# Designing a nanobody against an NTP pyrophosphatase

The target is an NTP pyrophosphatase (non-canonical NTP hydrolase) from Actinomycetes.

Target sequence: MDIEELSERLEKISVRYGELLDFERDADWFLLKLQEELGELTQAYLQHTGRARTKGQTAEQIRDTLHQEFADVFCQLLLLARQHNVDLPGEIERKWLVREV

Starting nanobody, numbered sequentially along the chain: EVQLVESGGGVVQPGGSLRLSCAASGFLFRNGIMYWYRQAAGIERELIAAISSKGKSIYVDSVKGRFTISRDNSENTMYLQMNSLRAEDTGLYYCARDNREKLFGAFSISRLSWGQGTLVTVSS

Modelled complex:
């Protein structure tokens, strides 16, 4: 599955959730939601490394939560990039992959 | 732990009706989005309907107008009323729920908890 196909599918899911919850995704929401998900990832990371309270979770549950937060951050970043018509593969090519030896 | 138990499946003729139930335990039922999925033989599970904690519902086009999702928070139960059933509605019907609680924020997507499914067969 390429990034553009994934981005389109995620957009349809996100729109459906907005309708179900009577919630409008205004222009600022995408960035603010990404920040929220990054905060969730940060919390999971601190729990995983023993730097935050675990709230009764097992090590396996904490690891599962950490993995889920990576997915949430990545998906929300794709939605934000989509709103700004960012060509992520192209930018990655121009900035990062051009440096391959 | 989350437990979801579907019931109400059976064999019915085309044009018939069935009412499915999903009994839920092990979480706060009224705070979660609940879903019905179905799985026909050889096909991946597909979402057919969802209902929010406030009772707002959405449906895929193939069941719109024929199926009605509802919930009774006092009984911790979700229902799917299926009318005008067709052969293509045959399949295993699952209820599902988001697993992760959010203390703040507008909505959250999480890995789903699943029931075991109830079989619906529509045949003449």
């Amino acid at each position: 599955m390429d990034i553009e196909e994934l981005s389109e599918r995620l957009e349809k899911i996100s729109v459906r959730y907005g309708e179900l919850l009577d919630f409008e995704r205004d222009a600022d929401w995408f960035l603010l939601k990404l920040q929220e998900e990054l905060g969730e990832l940060t919390q999971a990371y601190l729990q995983h490394t023993g730097r935050a309270r675990t709230k009764g979770q097992t090590a396996e549950q904490i690891r599962d939560t950490l993995h889920q937060e990576f997915a949430d951050v990545f998906c929300q970043l794709l939605l934000l990039a989509r709103q700004h018509n960012v060509d992520l593969p192209g930018e990655i090519e121009r900035k990062w992959l051009v440096r391959e030896v | 732990e989350v437990q979801l138990v579907e019931s109400g499946g059976g064999v019915v003729q085309p044009g018939g009706s069935l009412r499915l139930s999903c009994a839920a335990s092990g979480f706060l039922f009224r705070n979660g989005i609940m879903y019905w999925y179905r799985q026909a033989a050889g096909i991946e599970r597909e979402l057919i309907a969802a209902i929010s904690s406030k009772g707002k519902s959405i449906y895929v086009d193939s069941v719109k107008g024929r199926f009605t999702i509802s919930r009774d928070n006092s009984e911790n139960t979700m229902y799917l009323q299926m009318n005008s059933l067709r052969a293509e509605d045959t399949g295993l019907y699952y209820c599902a729920r988001d697993n992760r609680e959010k203390l703040f924020g507008a909505f959250s997507i999480s890995r789903l908890s699943w029931g075991q499914g109830t079989l619906v067969t529509v045949s003449s």

All structures and outcomes here are computed predictions, not measurements.

## Step 1

The starting binder, our first reference, has no reliable pose, so its contacts are unknown. What follows from changing tyrosine 35 to asparagine in CDR1 and isoleucine 58 to asparagine in CDR2?

Prediction: The variant comes out behind and also lacks a reliable pose. Losing two nonpolar surfaces may be the cost.

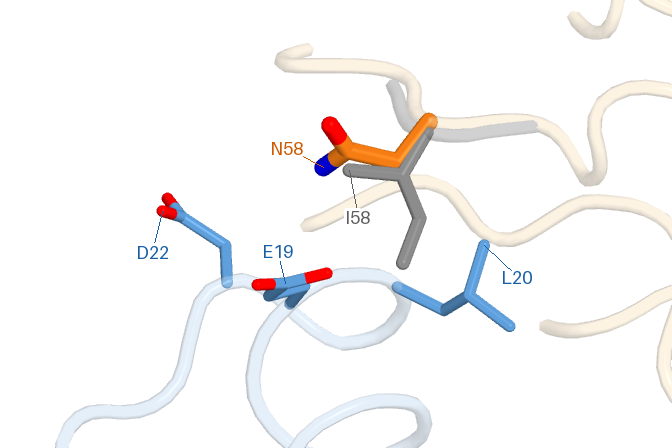
Isoleucine 58 to asparagine, old binder overlaid on the new pose, with the old side chain gray, the new orange, and target Glu19, Leu20 and Asp22 blue. The close-ups each come from a single predicted structure, whose polar contacts are dashed; the text goes by what most predictions agree on, which may be fewer bonds.

## Step 2

How does CDR3 respond to changing lysine 102 to histidine and arginine 111 to serine?

Prediction: This pair falls behind the reference. It removes positive charge, but no dependable contacts explain the result.

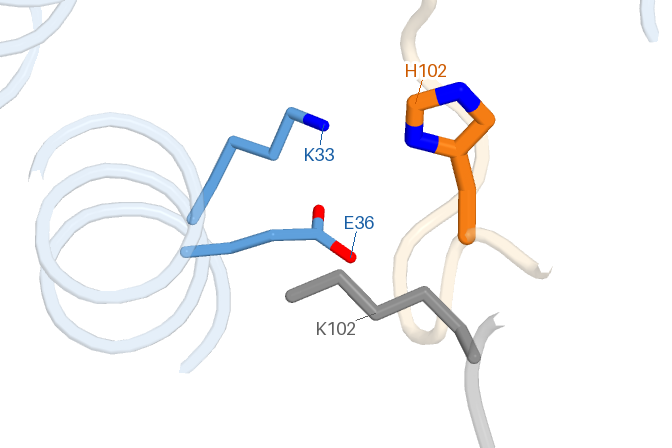
Lysine 102 to histidine near target Lys33 and Glu36, old binder overlaid on the new pose.

## Step 3

What if lysine 102 to histidine instead accompanies lysine 56 to isoleucine in CDR2?

Prediction: The design again comes out behind, its placement unresolved. Either lysine could matter.

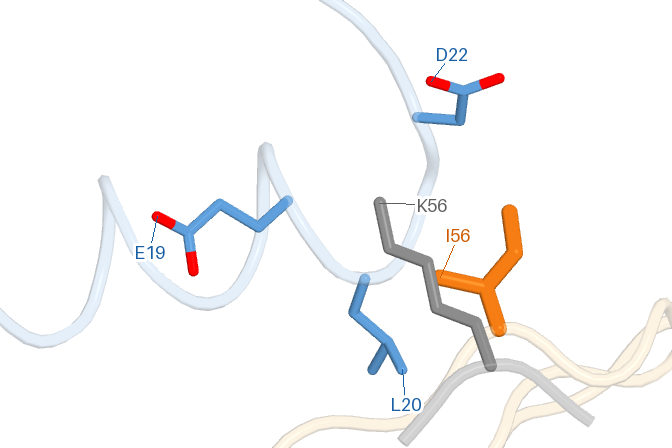
Lysine 56 to isoleucine, with target Glu19, Leu20 and Asp22.

## Step 4

Within CDR2, what comes of serine 52 to leucine and lysine 56 to histidine?

Prediction: The reference stays ahead. With neither pose trustworthy, the cause remains open.

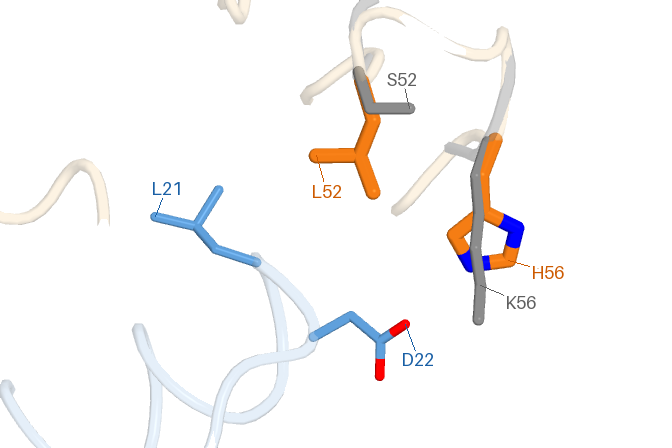
Lysine 56 to histidine and serine 52 to leucine near target Leu21 and Asp22, old binder overlaid on the new pose.

## Step 5

How does isoleucine 58 to glutamate fare alongside phenylalanine 104 to proline in CDR3?

Prediction: It lands behind, still without a settled pose. Lost hydrophobic surface or proline's backbone constraint could be responsible.

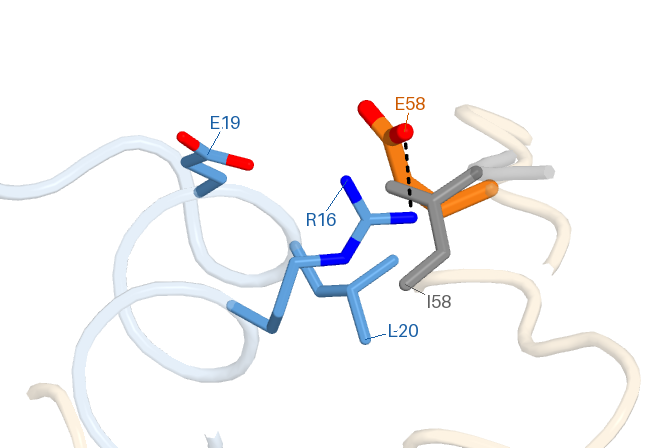
Isoleucine 58 to glutamate, with target Arg16, Glu19 and Leu20.

## Step 6

What happens when CDR3 changes aspartate 98 to isoleucine and phenylalanine 107 to isoleucine?

Prediction: The variant finishes behind, and its position is too uncertain to show why.

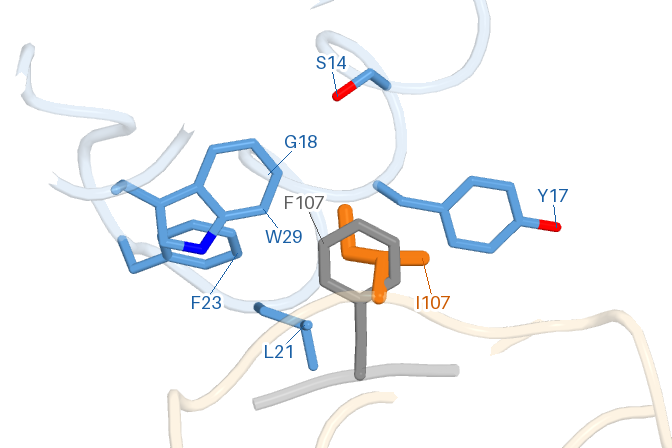
Phenylalanine 107 to isoleucine, with target Tyr17, Leu21, Phe23 and Trp29.

## Step 7

Also in CDR3, what is the effect of arginine 100 to lysine and glycine 105 to arginine?

Prediction: This design comes out ahead and becomes the reference. It now has a usable pose, yet neither new residue touches the target consistently. Replacing a flexible glycine might restrict the loop, but the contacts do not explain the gain.

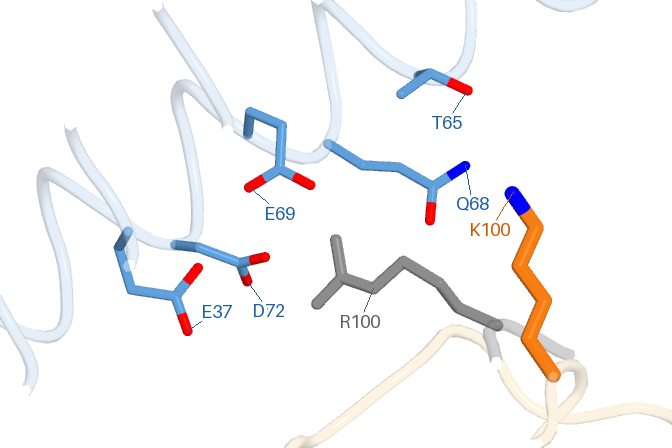
Arginine 100 to lysine, with target Glu37, Glu69 and Asp72.

## Step 8

Binder Ser52 hydrogen-bonds to the backbone of target Leu20, while Ile58 rests against target Arg16 and Leu20. What do serine 52 to leucine and isoleucine 58 to phenylalanine do?

Prediction: They put the design far behind, and the pose becomes unreliable. Leucine's side chain cannot make serine's hydrogen bond, and both larger residues may crowd the target helix.

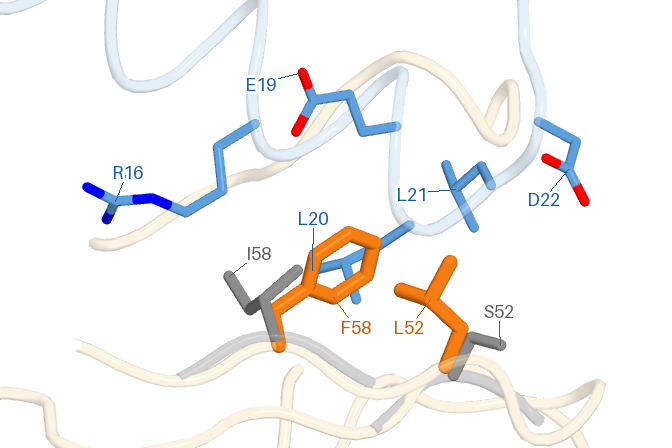
Isoleucine 58 to phenylalanine and serine 52 to leucine, overlaid on the earlier pose near target Arg16 and Leu20.

## Step 9

In CDR1, Ile33 contacts target Tyr17, Leu20 and Leu21; in CDR3, Ile109 meets the same tyrosine. How do isoleucine 33 to leucine and isoleucine 109 to phenylalanine compare?

Prediction: The pair comes out far ahead and is carried forward. Leu33 keeps the same partners, and Phe109 reaches target Ile13 as well as Tyr17. Binder Tyr35 and Ile58 also settle against Tyr17, although binder Asp98 and Phe107 lose hydrogen bonds. Fuller coverage of this hydrophobic helix face probably outweighs those losses, but neither change can be credited alone.

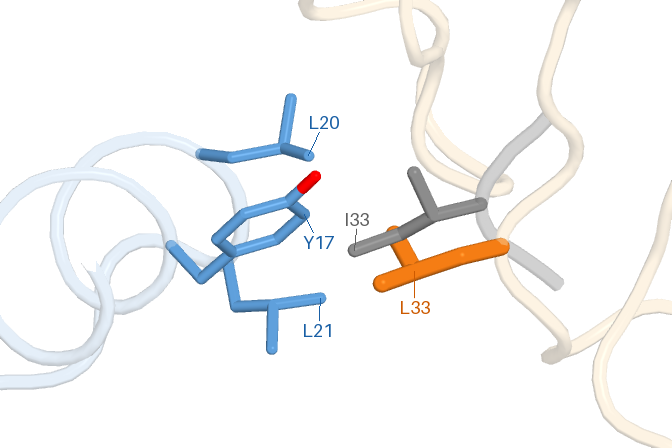
Isoleucine 33 to leucine, with target Tyr17, Leu20 and Leu21.

## Step 10

Binder Ser52 now lies against target Leu20, and Ile58 against target Arg16, Tyr17 and Leu20. What about serine 52 to threonine with isoleucine 58 to glutamine?

Prediction: The result is behind the reference. Thr52 retains its contact, and Gln58 hydrogen-bonds to the Arg16 backbone but leaves Tyr17. Binder Leu33 also loses target Leu20 and Leu21, suggesting that the new bond does not repay the lost packing.

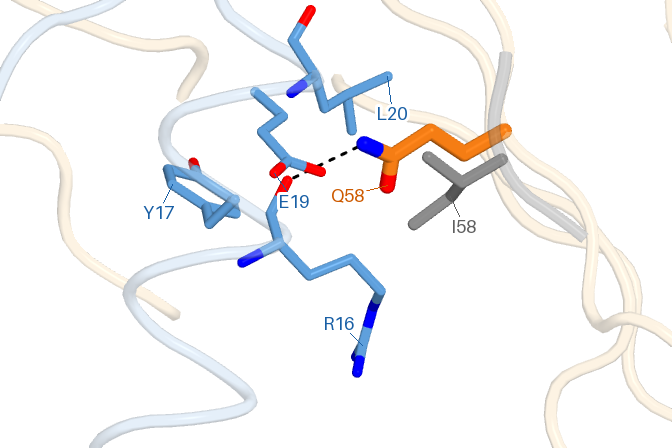
Isoleucine 58 to glutamine, with target Arg16, Tyr17 and Leu20.

## Step 11

Ala50 in CDR2 only grazes target Tyr17 and Leu20. Ala106 in CDR3 contacts target Phe23 and hydrogen-bonds through its backbone to target Lys33. Where do alanine 50 to valine and alanine 106 to glycine lead?

Prediction: The design moves ahead, becoming the reference. Val50 sits against Tyr17 and Leu20, plausibly filling a gap. Gly106 only brushes target Phe23 and Trp29, but may let its neighbors adjust: binder Arg105 gains target Trp29 and Leu32 while losing a salt bridge to Glu36, and binder Ser108 hydrogen-bonds to target Glu37.

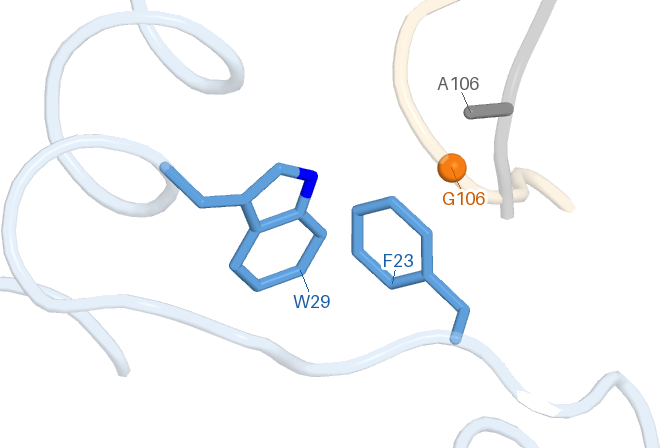
Alanine 106 to glycine, with target Phe23 and Trp29.

## Step 12

Binder Tyr35 and Val50 both touch target Tyr17, and Val50 also meets target Leu20. What results from tyrosine 35 to methionine and valine 50 to leucine?

Prediction: This combination ends up behind. Leu50 keeps valine's partners, but Met35 hardly reaches Tyr17. Losing the aromatic contact may outweigh gains elsewhere, including a salt bridge from binder Lys100 to target Glu40.

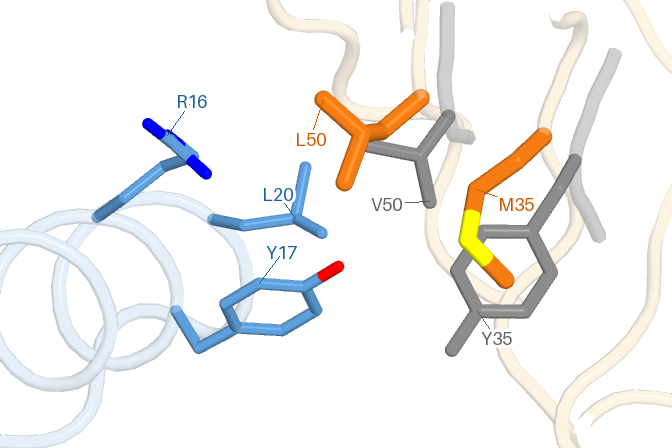
Valine 50 to leucine and tyrosine 35 to methionine, with target Arg16, Tyr17 and Leu20.

## Step 13

Binder Phe104 leans on target Glu36. Binder Arg105 contacts target Leu32, and its backbone hydrogen-bonds to target Trp29 and Lys33. What happens with phenylalanine 104 to tyrosine and arginine 105 to tyrosine?

Prediction: The two designs come out about level, so the reference stands. Tyr104 stays on Glu36, while Tyr105 rests against Trp29 and keeps the backbone bond to it. Arginine's charge therefore seems dispensable here.

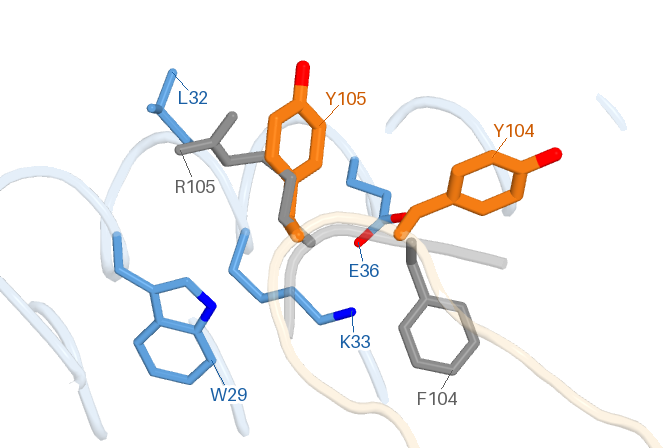
Arginine 105 to tyrosine and phenylalanine 104 to tyrosine, with target Trp29, Leu32, Lys33 and Glu36.

## Step 14

Binder Gly106 skims target Phe23 and Trp29, and binder Arg111 lies along target Gln68. How do glycine 106 to phenylalanine and arginine 111 to leucine fare?

Prediction: They come out behind. Phe106 contacts Phe23 and Leu111 keeps Gln68, but the contacts that binder Arg105 and Ser108 gained in step 11 disappear. Bulk at 106 may displace the surrounding loop.

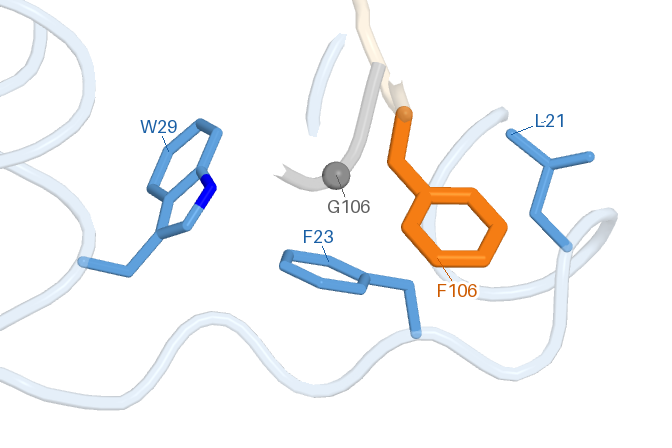
Glycine 106 to phenylalanine, with target Leu21, Phe23 and Trp29.

## Step 15

Binder Val50 covers target Tyr17 and Leu20, while Phe109 spans target Ile13 and Tyr17. What do valine 50 to isoleucine and phenylalanine 109 to leucine bring?

Prediction: The variant drops far behind. Ile50 holds the same partners, but Leu109 no longer reaches Ile13. Together with step 9, this suggests the ring's reach matters, though crowding at 50 could contribute.

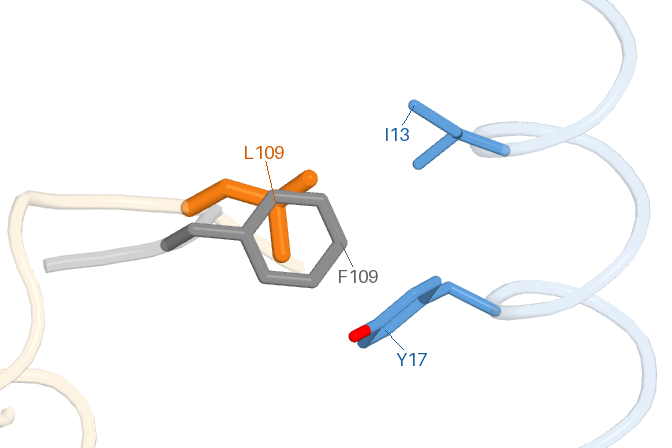
Phenylalanine 109 to leucine, with target Ile13 and Tyr17.

## Step 16

Binder Leu33 nestles among target Tyr17, Leu20 and Leu21, with binder Ser52 also on Leu20. What follows from leucine 33 to aspartate and serine 52 to leucine?

Prediction: The design finishes far behind and can no longer be placed reliably. Burying a charge against hydrophobic residues is probably costly, and Leu52 also features in the setbacks of steps 4 and 8.

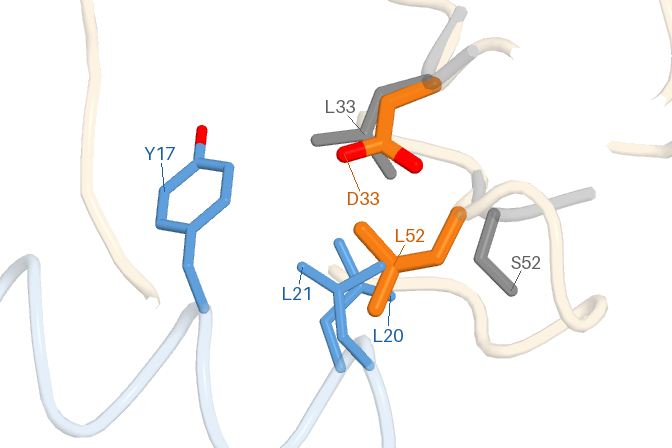
Leucine 33 to aspartate and serine 52 to leucine, overlaid on the earlier pose near target Tyr17, Leu20 and Leu21.

## Step 17

Binder Lys102 forms salt bridges with target Glu37, Glu69 and Asp72, while Arg105 engages target Trp29, Leu32 and Lys33. How do lysine 102 to proline and arginine 105 to tryptophan compare?

Prediction: The pair falls behind. Pro102 makes no lasting contact, whereas Trp105 keeps Leu32 and bonds through its backbone to target Trp29 and Glu36. Leaving the acidic cluster without its lysine is the likelier cause.

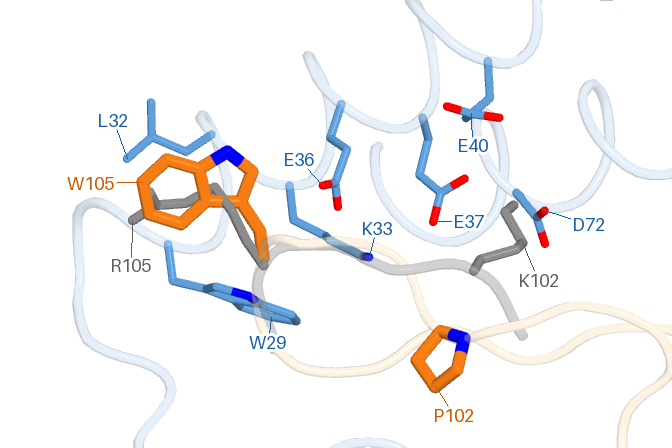
Arginine 105 to tryptophan and lysine 102 to proline, with target Trp29, Leu32, Glu36, Glu37 and Asp72.

## Step 18

With binder Leu33 on target Tyr17, Leu20 and Leu21, and Arg105 on target Trp29, Leu32 and Lys33, what comes of leucine 33 to methionine and arginine 105 to valine?

Prediction: This variant comes out behind. Met33 retains leucine's partners, while Val105 shifts its packing from Leu32 to Trp29 and makes backbone bonds to target Trp29 and Glu36. These contacts offer no clear explanation.

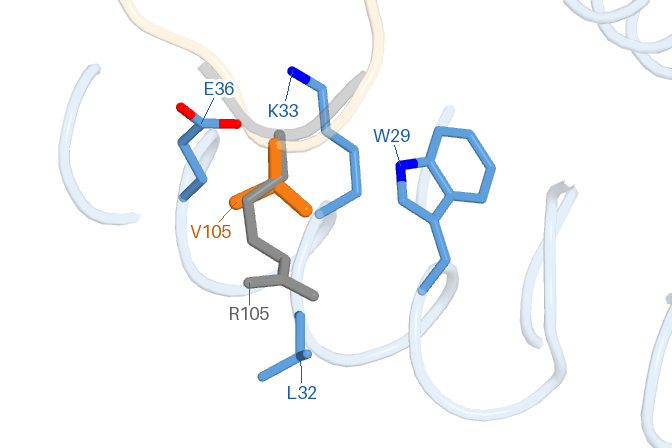
Arginine 105 to valine, with target Trp29, Leu32, Lys33 and Glu36.

## What the target wants from a binder

The best design carries the changes from steps 7, 9 and 11: Leu33, Val50, Lys100, Arg105, Gly106 and Phe109. It comes out far ahead of the start in the prediction, with an interface modelled at moderate confidence.

Final sequence: EVQLVESGGGVVQPGGSLRLSCAASGFLFRNGLMYWYRQAAGIERELIAVISSKGKSIYVDSVKGRFTISRDNSENTMYLQMNSLRAEDTGLYYCARDNKEKLFRGFSFSRLSWGQGTLVTVSS

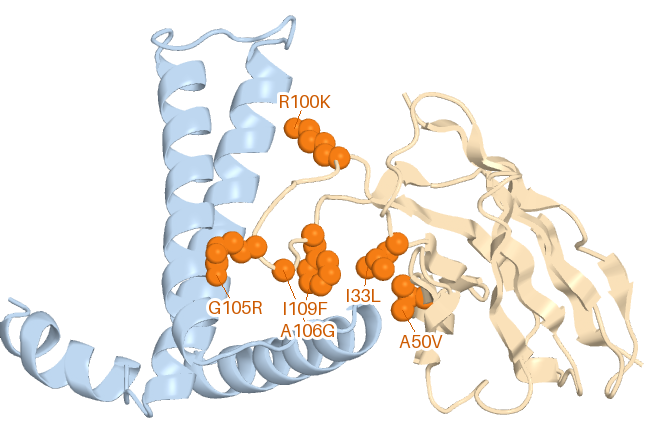
The final complex, with the target pale blue, the binder pale orange and side chains that differ from the start as orange spheres.

The predictions favor hydrophobic cover for target Ile13, Tyr17, Leu20 and Leu21. The binder supplies it with leucine at 33, valine at 50 and aromatic rings at 35, 107 and 109, flanked by a small serine at 52 and isoleucine at 58.

They also favor lysine at binder 102, facing target Glu37, Glu69 and Asp72, and at 56, beside target Asp22. Glycine at binder 106 appears to help the backbone at 105 and Ser108 hydrogen-bond to the target helix bearing Trp29, Lys33 and Glu37.

Because changes always come in pairs, these individual preferences remain inferences. The predictions argue against bulk at binder 52 or 106, anything larger than valine at 50, polar replacements at 33 or 58, and giving up Lys102 or the rings at 35, 107 and 109.